# Reviewing mutations in an antibody Fv against a BON domain

The starting design was an antibody Fv modelled against a BON domain-containing protein from a Gammaproteobacteria bacterium. All structures and binding outcomes described here were estimated by computation, and none has been measured.

Target: MVGSEGRTIGEYTDDRGIHTIVKVRLIKEASILARRINVDVHKGVVTLYGRVRSESERRRAKELVVTVKGVTTVEDRLLVRP

Starting design: VH: QVQLVQSGAEVKKPGSSVKVSCKASGGSIKSLIISWVRQAPGQGLEWMGWIAARFGITNYAQKFQGRVIITADESSNTAYMELNSLKSEDTAVYYCAKIYLDEDPERGTTRLTALSIWGQGTMVTVSS VL: DIVLTQTPLSLPVSLGDQASISCRSSQSLVDSNGDNQLHWYLQKPGQSPKLLIYKVSNRFSGVPDRFSGSGSGTDFTLKISRVEAEDLGVYFCSQLLASNSNTFGAGTKLELK

Predicted starting complex, target first:
């Protein structure tokens, strides 16, 4: 037995956990084409890069990701390519 | 600008639930992240959770996980906070507030920052 | 959780005095941009809290320039250059460094001597 409370580790959301949650939530959001969006996470900073179809999609992606548990900052490196 | 108007005071018995409303005007609730903060008599401010109304995404403070449900209804432009299994120590003024998104266009960054606009508060009294 | 410790808890003043309120954080509040994520609220008697200063030193809309903030890392100060009657109330510092953690200091009551 490695840790006494594995659930607690997941709730403090390390970078791998944040990355997974971000990808899942982007995929589930109908107004966002997640397959064109790449995600890097480092110490709670989420970098979004790749392509979105509009400025409103860009804004929606950032607004979604900044709410993910453990995220401190969203770095937007997205390009608008309709 | 956006204004937040909350439902009226409530008196509740232990073991019951309360649902406080927070109606937005001057803007769509879908564009807001609404935080819930309470203030017990003689105590400071305590964060309970928030909702990103556009996405239905919620984050709850650990203390309230399992007892609090935060929702938003686009058609009424209203957010709700429901607190279950009430105890006397839940007696407090409950506030909704808009989270300010801090954007730095030069660095391309976005983050949650401060609670910029607050509702007027809703007193919830839990007594036998 | 990040603990914020305010001093003093009560600050008696005369109108026209300079007032200074301290907030100390259990952890650094520096974000990835180098900004310090420390905010100040004022709760006047019978009112909800209102945002006063965000990110240490940025006055929110409508806040008079007699309010100023300073500090970095773990130590922060709010100053009022000349206290007016409308400034009386409880001041809270707050942080929201990570999206799932919003904590507040216990408050400093600014009150007349």
């Amino acid at each position: 037995m490695v840790g006494s409370e594995g659930r607690t580790i997941g709730e403090y959301t390390d970078d791998r956990g944040i990355h997974t949650i971000v990808k899942v939530r982007l995929i589930k959001e109908a107004s966002i084409l997640a397959r064109r969006i790449n995600v890097d996470v480092h110490k709670g900073v989420v970098t979004l890069y790749g392509r979105v179809r509009s400025e409103s999609e860009r804004r929606r992606a950032k607004e979604l990701v900044v709410t993910v548990k453990g995220v401190t900052t969203v770095e937007d490196r997205l390009l608008v390519r309709p | 600008q956006v204004q937040l108007v909350q439902s009226g005071a409530e008196v509740k018995k232990p073991g019951s639930s309360v649902k406080v409303s927070c109606k937005a005007s001057g803007g769509s609730i879908k564009s807001l992240i609404i935080s819930w903060v309470r203030q017990a008599p003689g105590q400071g401010l305590e964060w309970m959770g928030w909702i990103a109304a556009r996405f239905g995404i919620t984050n709850y403070a650990q203390k309230f996980q399992g007892r609090v449900i935060i929702t938003a209804d686009e058609s009424s432009n209203t957010a709700y906070m429901e607190l279950n299994s009430l105890k006397s120590e839940d007696t407090a003024v409950y506030y909704c507030a808009k989270i300010y998104l801090d954007e730095d266009p030069e660095r391309g960054t976005t983050r949650l920052t401060a609670l910029s606009i607050w509702g007027q508060g809703t007193m919830v009294t839990v007594s036998s | 959780d990040i603990v914020l410790t305010q001093t003093p808890l009560s600050l008696p003043v005369s109108l026209g005095d300079q007032a200074s309120i301290s907030c100390r954080s259990s952890q650094s509040l520096v974000d990835s941009n180098g900004d310090n994520q420390l905010h100040w609220y004022l709760q006047k008697p019978g009112q909800s809290p209102k945002l006063l200063i965000y990110k240490v030193s940025n006055r929110f809309s409508g806040v008079p320039d007699r309010f100023s903030g300073s500090g970095s890392g773990t130590d922060f100060t709010l100053k009022i250059s000349r206290v007016e009657a409308e400034d009386l109330g409880v001041y809270f510092c707050s942080q929201l460094l990570a999206s799932n953690s919003n904590t507040f200091g216990a408050g400093t009551k600014l009150e007349l001597k």

HC and LC mark the antibody's heavy and light chains, each numbered sequentially, and residues without either label belong to the target.

Three antibody loops formed the starting interface. CDR-H2 lay against the target's helices, with HC F55 resting on R60, E63, L64 and nearby E29, and HC I57 on R25, L64 and T67. CDR-H3 ran alongside a target strand, making backbone hydrogen bonds from HC G108 to D76 and from HC T110 to V74, while HC L112 leaned on V66. In CDR-L3, LC S99 and LC N100 held the backbone of the loop from V68 to V71.

Each variant was compared with the parent sequence, meaning the best design up to that point.

## HC G108S

HC G108S left predicted affinity essentially unchanged. Serine kept the backbone hydrogen bond that glycine had made with D76, as might be expected for a contact that needs no side chain. LC S99 lost a hydrogen bond to V71 at no evident cost. The mutation was not carried forward.

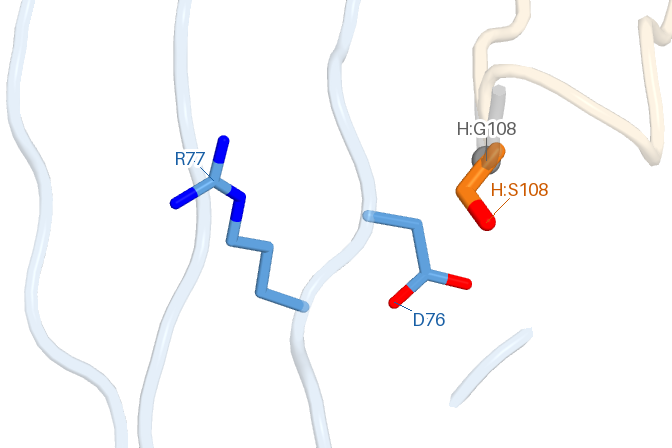
HC G108S is shown near D76 and R77, with the old side chain in gray, the new one in orange and target residues in blue. Throughout, dashed lines are the polar contacts of just the one model drawn; the discussion ignores those that don't recur across predictions.

## HC T109Y

With HC T109Y, the modelled interaction got weaker. Threonine had touched both T73 and E75 on the target strand, whereas tyrosine reached only T73. A short, β-branched residue favors an extended backbone and may have fitted between these two neighbors better than a long aromatic one. Threonine stayed.

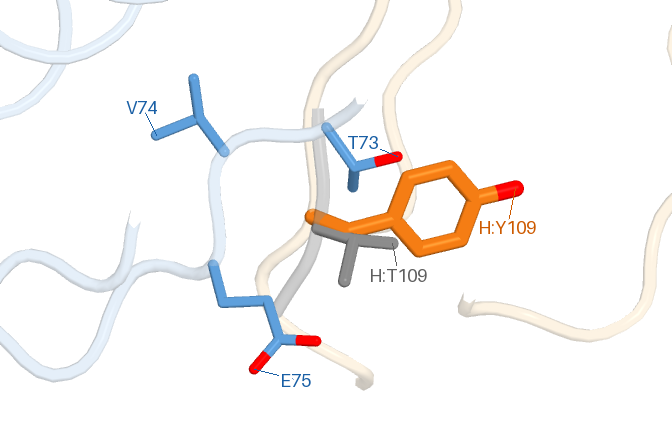
HC T109Y is shown beside T73, V74 and E75.

## LC N100D

The LC N100D variant scored level with the parent sequence. Like asparagine, aspartate lay against K69 and hydrogen-bonded to the G70 backbone, but its negative charge produced no salt bridge with the lysine. Contacts from HC A52 to T67, HC I57 to L64 and LC S99 to G70 also dropped away. Asparagine was retained.

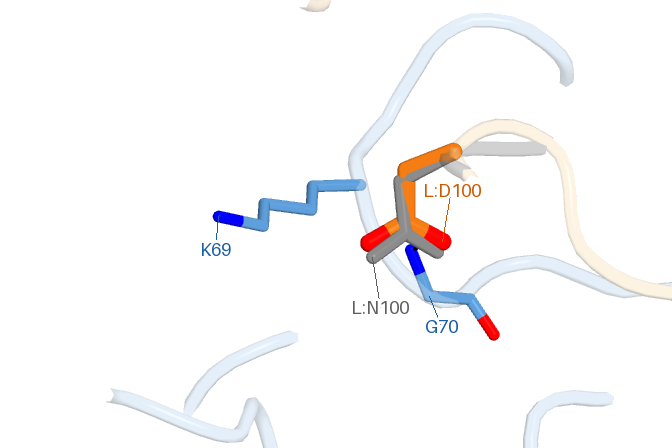
LC N100D is shown with K69 and G70.

## HC I33V

Predicted binding held steady with HC I33V, in CDR-H1. Isoleucine had only grazed T67, and valine did the same. Removing one carbon from a side chain so lightly engaged probably gave up very little. The parent sequence was unchanged.

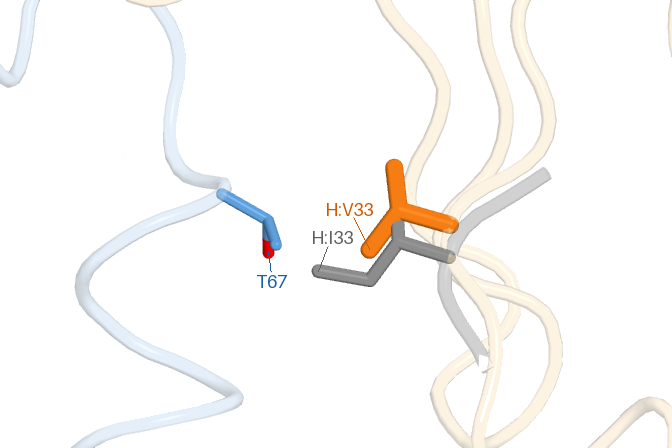
HC I33V is shown near T67.

## HC A53P

HC A53P made no appreciable difference in silico. Neither residue had a lasting contact with the target from this CDR-H2 position. The loop apparently tolerated proline's restricted backbone without benefiting from it, and the mutation was set aside.

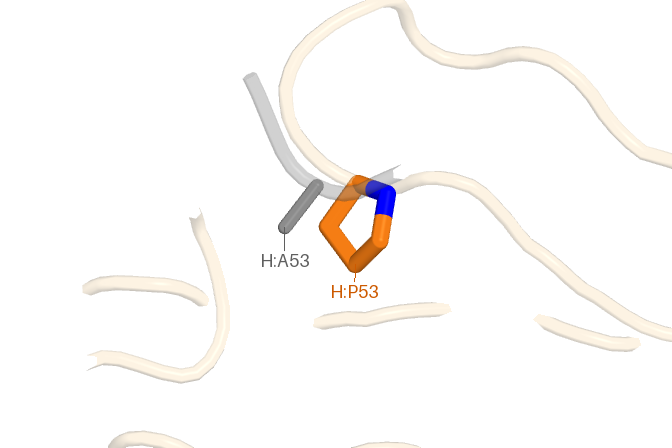
HC A53P is shown alone, with no target residue close enough to be drawn.

## HC G108A

HC G108A performed much like the parent sequence in silico. The backbone hydrogen bond to D76 persisted, and alanine added some packing against that residue. Together with the serine variant, this suggested that the position had room for a small side chain but worked mainly through its backbone. Glycine remained.

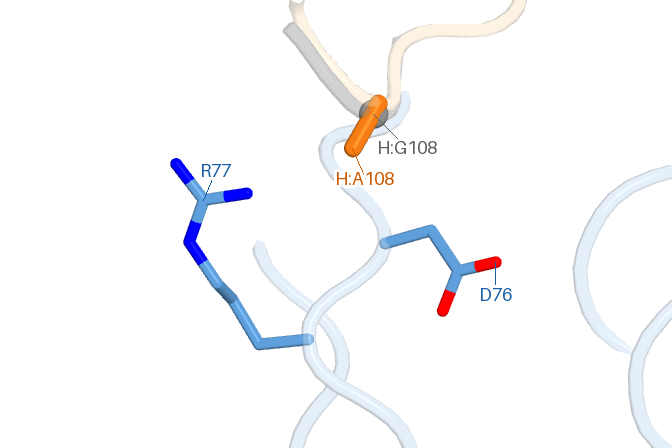
HC G108A is shown next to D76 and R77.

## LC L97F

LC L97F was predicted to boost binding. Leucine in CDR-L3 had hardly reached T72, while phenylalanine settled against it. The broad ring probably covered the threonine's nonpolar surface more fully. The three peripheral contacts lost with LC N100D disappeared here too, without preventing the gain. This variant became the parent sequence.

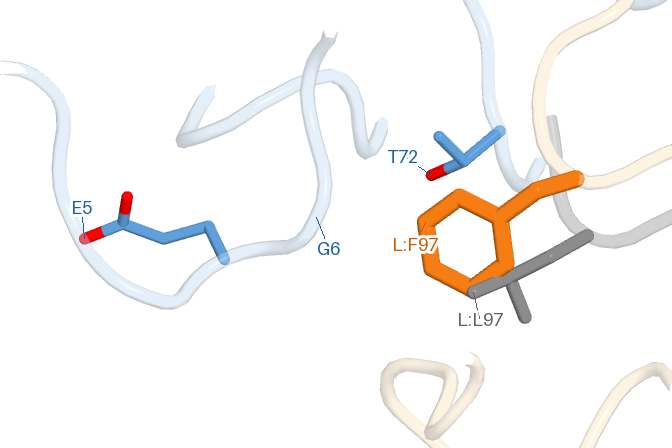
LC L97F is shown with E5, G6 and T72.

## LC F97Y

Adding a hydroxyl through LC F97Y neither strengthened nor weakened the modelled interaction to any clear degree. Tyrosine rested on T72 as phenylalanine had, and formed no hydrogen bond with the target. A few other contacts rearranged, including a move of HC R111's packing from T72 to T73. The ring shared by both residues seemed to be the useful feature, and phenylalanine was kept.

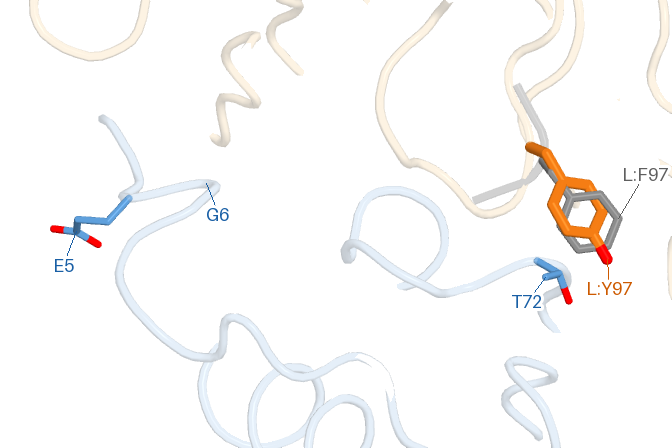
LC F97Y is shown near E5, G6 and T72.

## HC I33Y

Predicted affinity increased with HC I33Y. Where isoleucine had merely brushed T67, tyrosine hydrogen-bonded to the E63 backbone and lay against V66. Since valine had changed nothing here, the gain plausibly came from tyrosine's reach and its pairing of a nonpolar ring with a polar tip.

The surroundings also adjusted. HC N59 gained a hydrogen bond to K69, HC R111 traded its T72 contacts for packing on T73, and HC F55 left R60 as HC R54 drew close to that like charge. The mutation joined LC L97F in the parent sequence.

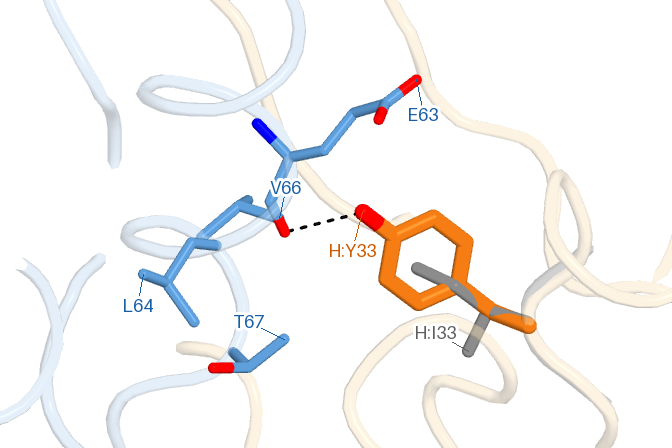
HC I33Y is shown alongside E63, L64, V66 and T67.

## HC L112I

The HC L112I variant underperformed in silico. Isoleucine touched V66 just as leucine had, and new packing even appeared from HC Y33 to T67 and HC F55 to R60, so the contacts did not explain the decline. Branching nearer the backbone may have suited this part of CDR-H3 less well. Leucine was kept.

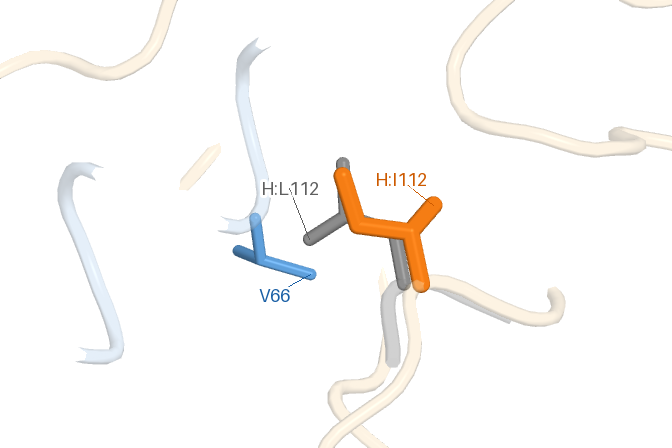
HC L112I is shown against V66.

## HC R54N

HC R54N had no clear effect on predicted affinity. Arginine had formed a salt bridge with E63 while pressing against the similarly charged R60, and asparagine made only glancing contact with either. Losing an attraction and a repulsion together may have balanced out, although several other contacts rearranged as well. The mutation was not adopted.

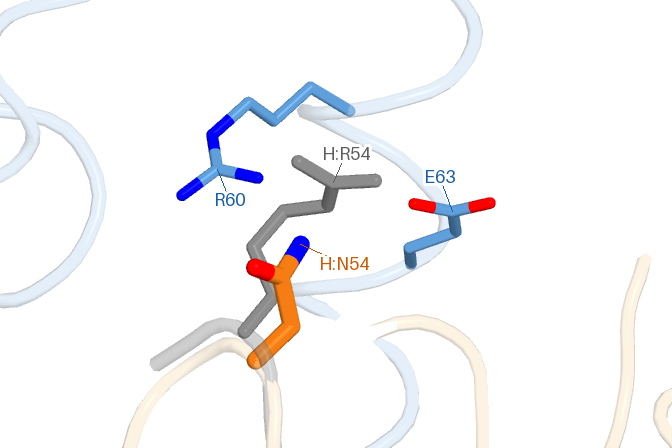
HC R54N is shown with R60 and E63.

## LC S99L

LC S99L scored on a par with the parent sequence, although the binding pose shifted. Serine, which in that parent hydrogen-bonded to the V66 backbone, gave way to a leucine that only skimmed K69 and G70. LC N100 picked up a bond to the V66 backbone, perhaps compensating, while HC N59 lost its hold on K69. The shift made the leucine's own effect hard to judge, and serine stayed.

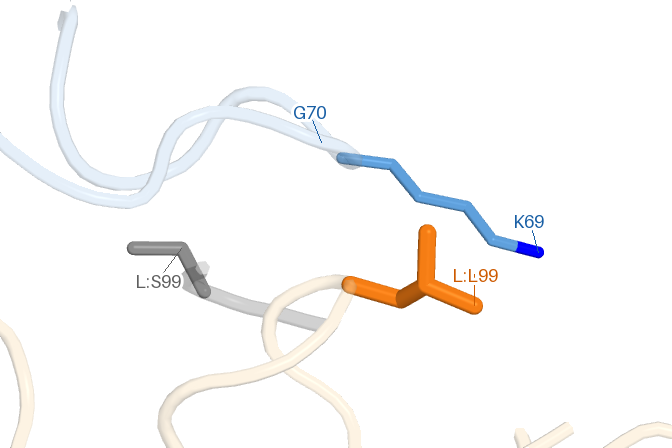
LC S99L is shown near K69 and G70, with the old binder overlaid on the new pose.

## HC I57T

HC I57T was predicted to diminish binding. Both residues touched R25, but the smaller, more polar threonine probably offered less nonpolar surface to the arginine's long aliphatic stem. HC N59 also exchanged its hydrogen bond to K69 for one to the T67 backbone, a swap that had accompanied HC R54N without penalty. Isoleucine was retained.

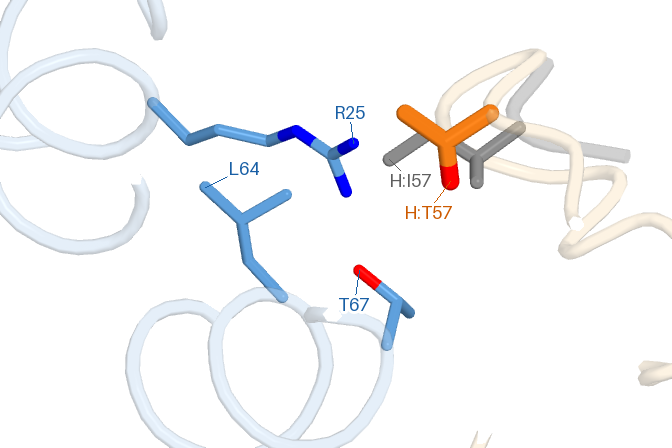
HC I57T is shown among R25, L64 and T67.

## LC A98Y

The modelled interaction got stronger with LC A98Y. Alanine had touched G70 and T72 and shared a backbone hydrogen bond with G70. Tyrosine lost that bond but packed against both residues. Glycine leaves the target backbone exposed, so a flat ring may have covered this patch better than a methyl group could.

HC R111 also regained its packing and backbone contact at T72 while giving up packing on T73, and hydrogen bonds from HC N59 and LC S99 rearranged. The benefit may therefore have been partly indirect. This variant became the parent sequence.

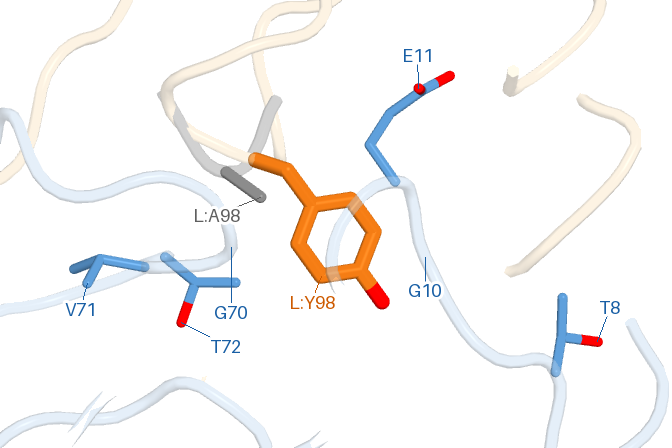
LC A98Y is shown with T8, G10, E11, G70, V71 and T72.

## HC L112P

Predicted affinity decreased sharply with HC L112P. Proline still touched V66, and HC R111 added packing on T73, so again the contacts offered no explanation. Proline lacks a backbone NH and restricts the chain's geometry, which may have strained CDR-H3 beside its pairing with the target strand. Both substitutions here pointed to a need for leucine's shape or backbone freedom, and leucine remained.

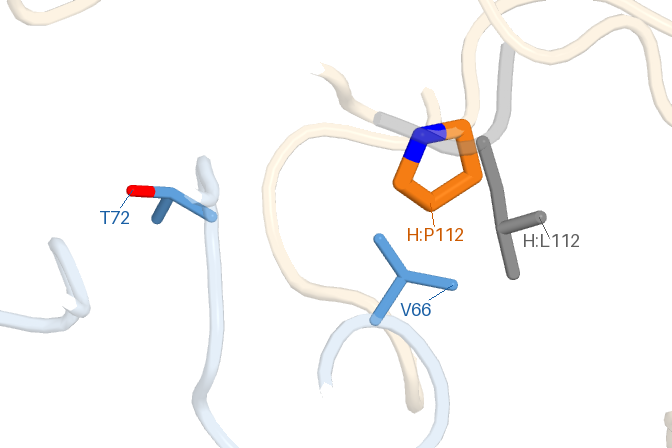
HC L112P is shown near V66 and T72.

## The resulting design

The best design combined LC L97F, HC I33Y and LC A98Y. It scored far above the starting design in silico, and its interface was predicted with confidence.

Final design: VH: QVQLVQSGAEVKKPGSSVKVSCKASGGSIKSLYISWVRQAPGQGLEWMGWIAARFGITNYAQKFQGRVIITADESSNTAYMELNSLKSEDTAVYYCAKIYLDEDPERGTTRLTALSIWGQGTMVTVSS VL: DIVLTQTPLSLPVSLGDQASISCRSSQSLVDSNGDNQLHWYLQKPGQSPKLLIYKVSNRFSGVPDRFSGSGSGTDFTLKISRVEAEDLGVYFCSQLFYSNSNTFGAGTKLELK

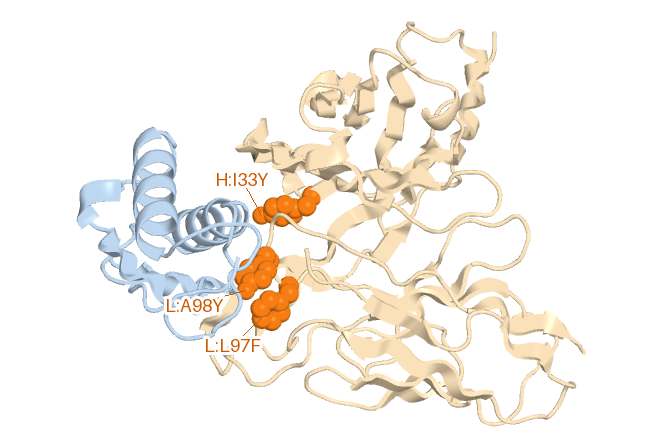
The whole final complex is shown with the target in pale blue, the binder in pale orange and the side chains that differ from the start as orange spheres.

## What this target wants from a binder

The predictions favored aromatic side chains where the starting residues had been small or lightly engaged. Tyrosine at HC 33 reached V66 and the E63 backbone, phenylalanine or tyrosine at LC 97 covered T72, and tyrosine at LC 98 lay over G70 and T72.

They also favored keeping the existing fit along the helices and strand: isoleucine at HC 57 against R25, leucine at HC 112 against V66, and compact threonine at HC 109 across T73 and E75. Backbone hydrogen bonds from HC 108 and HC 110 to D76 and V74 persisted in the final model, as did the packing of HC F55 on E29, E63 and L64, though HC 110 and HC 55 were never mutated.

Small side chains at HC 108, proline at HC 53, asparagine at HC 54, leucine at LC 99 and aspartate at LC 100 were tolerated without predicted benefit. The models argued against tyrosine at HC 109, threonine at HC 57, and isoleucine or, above all, proline at HC 112.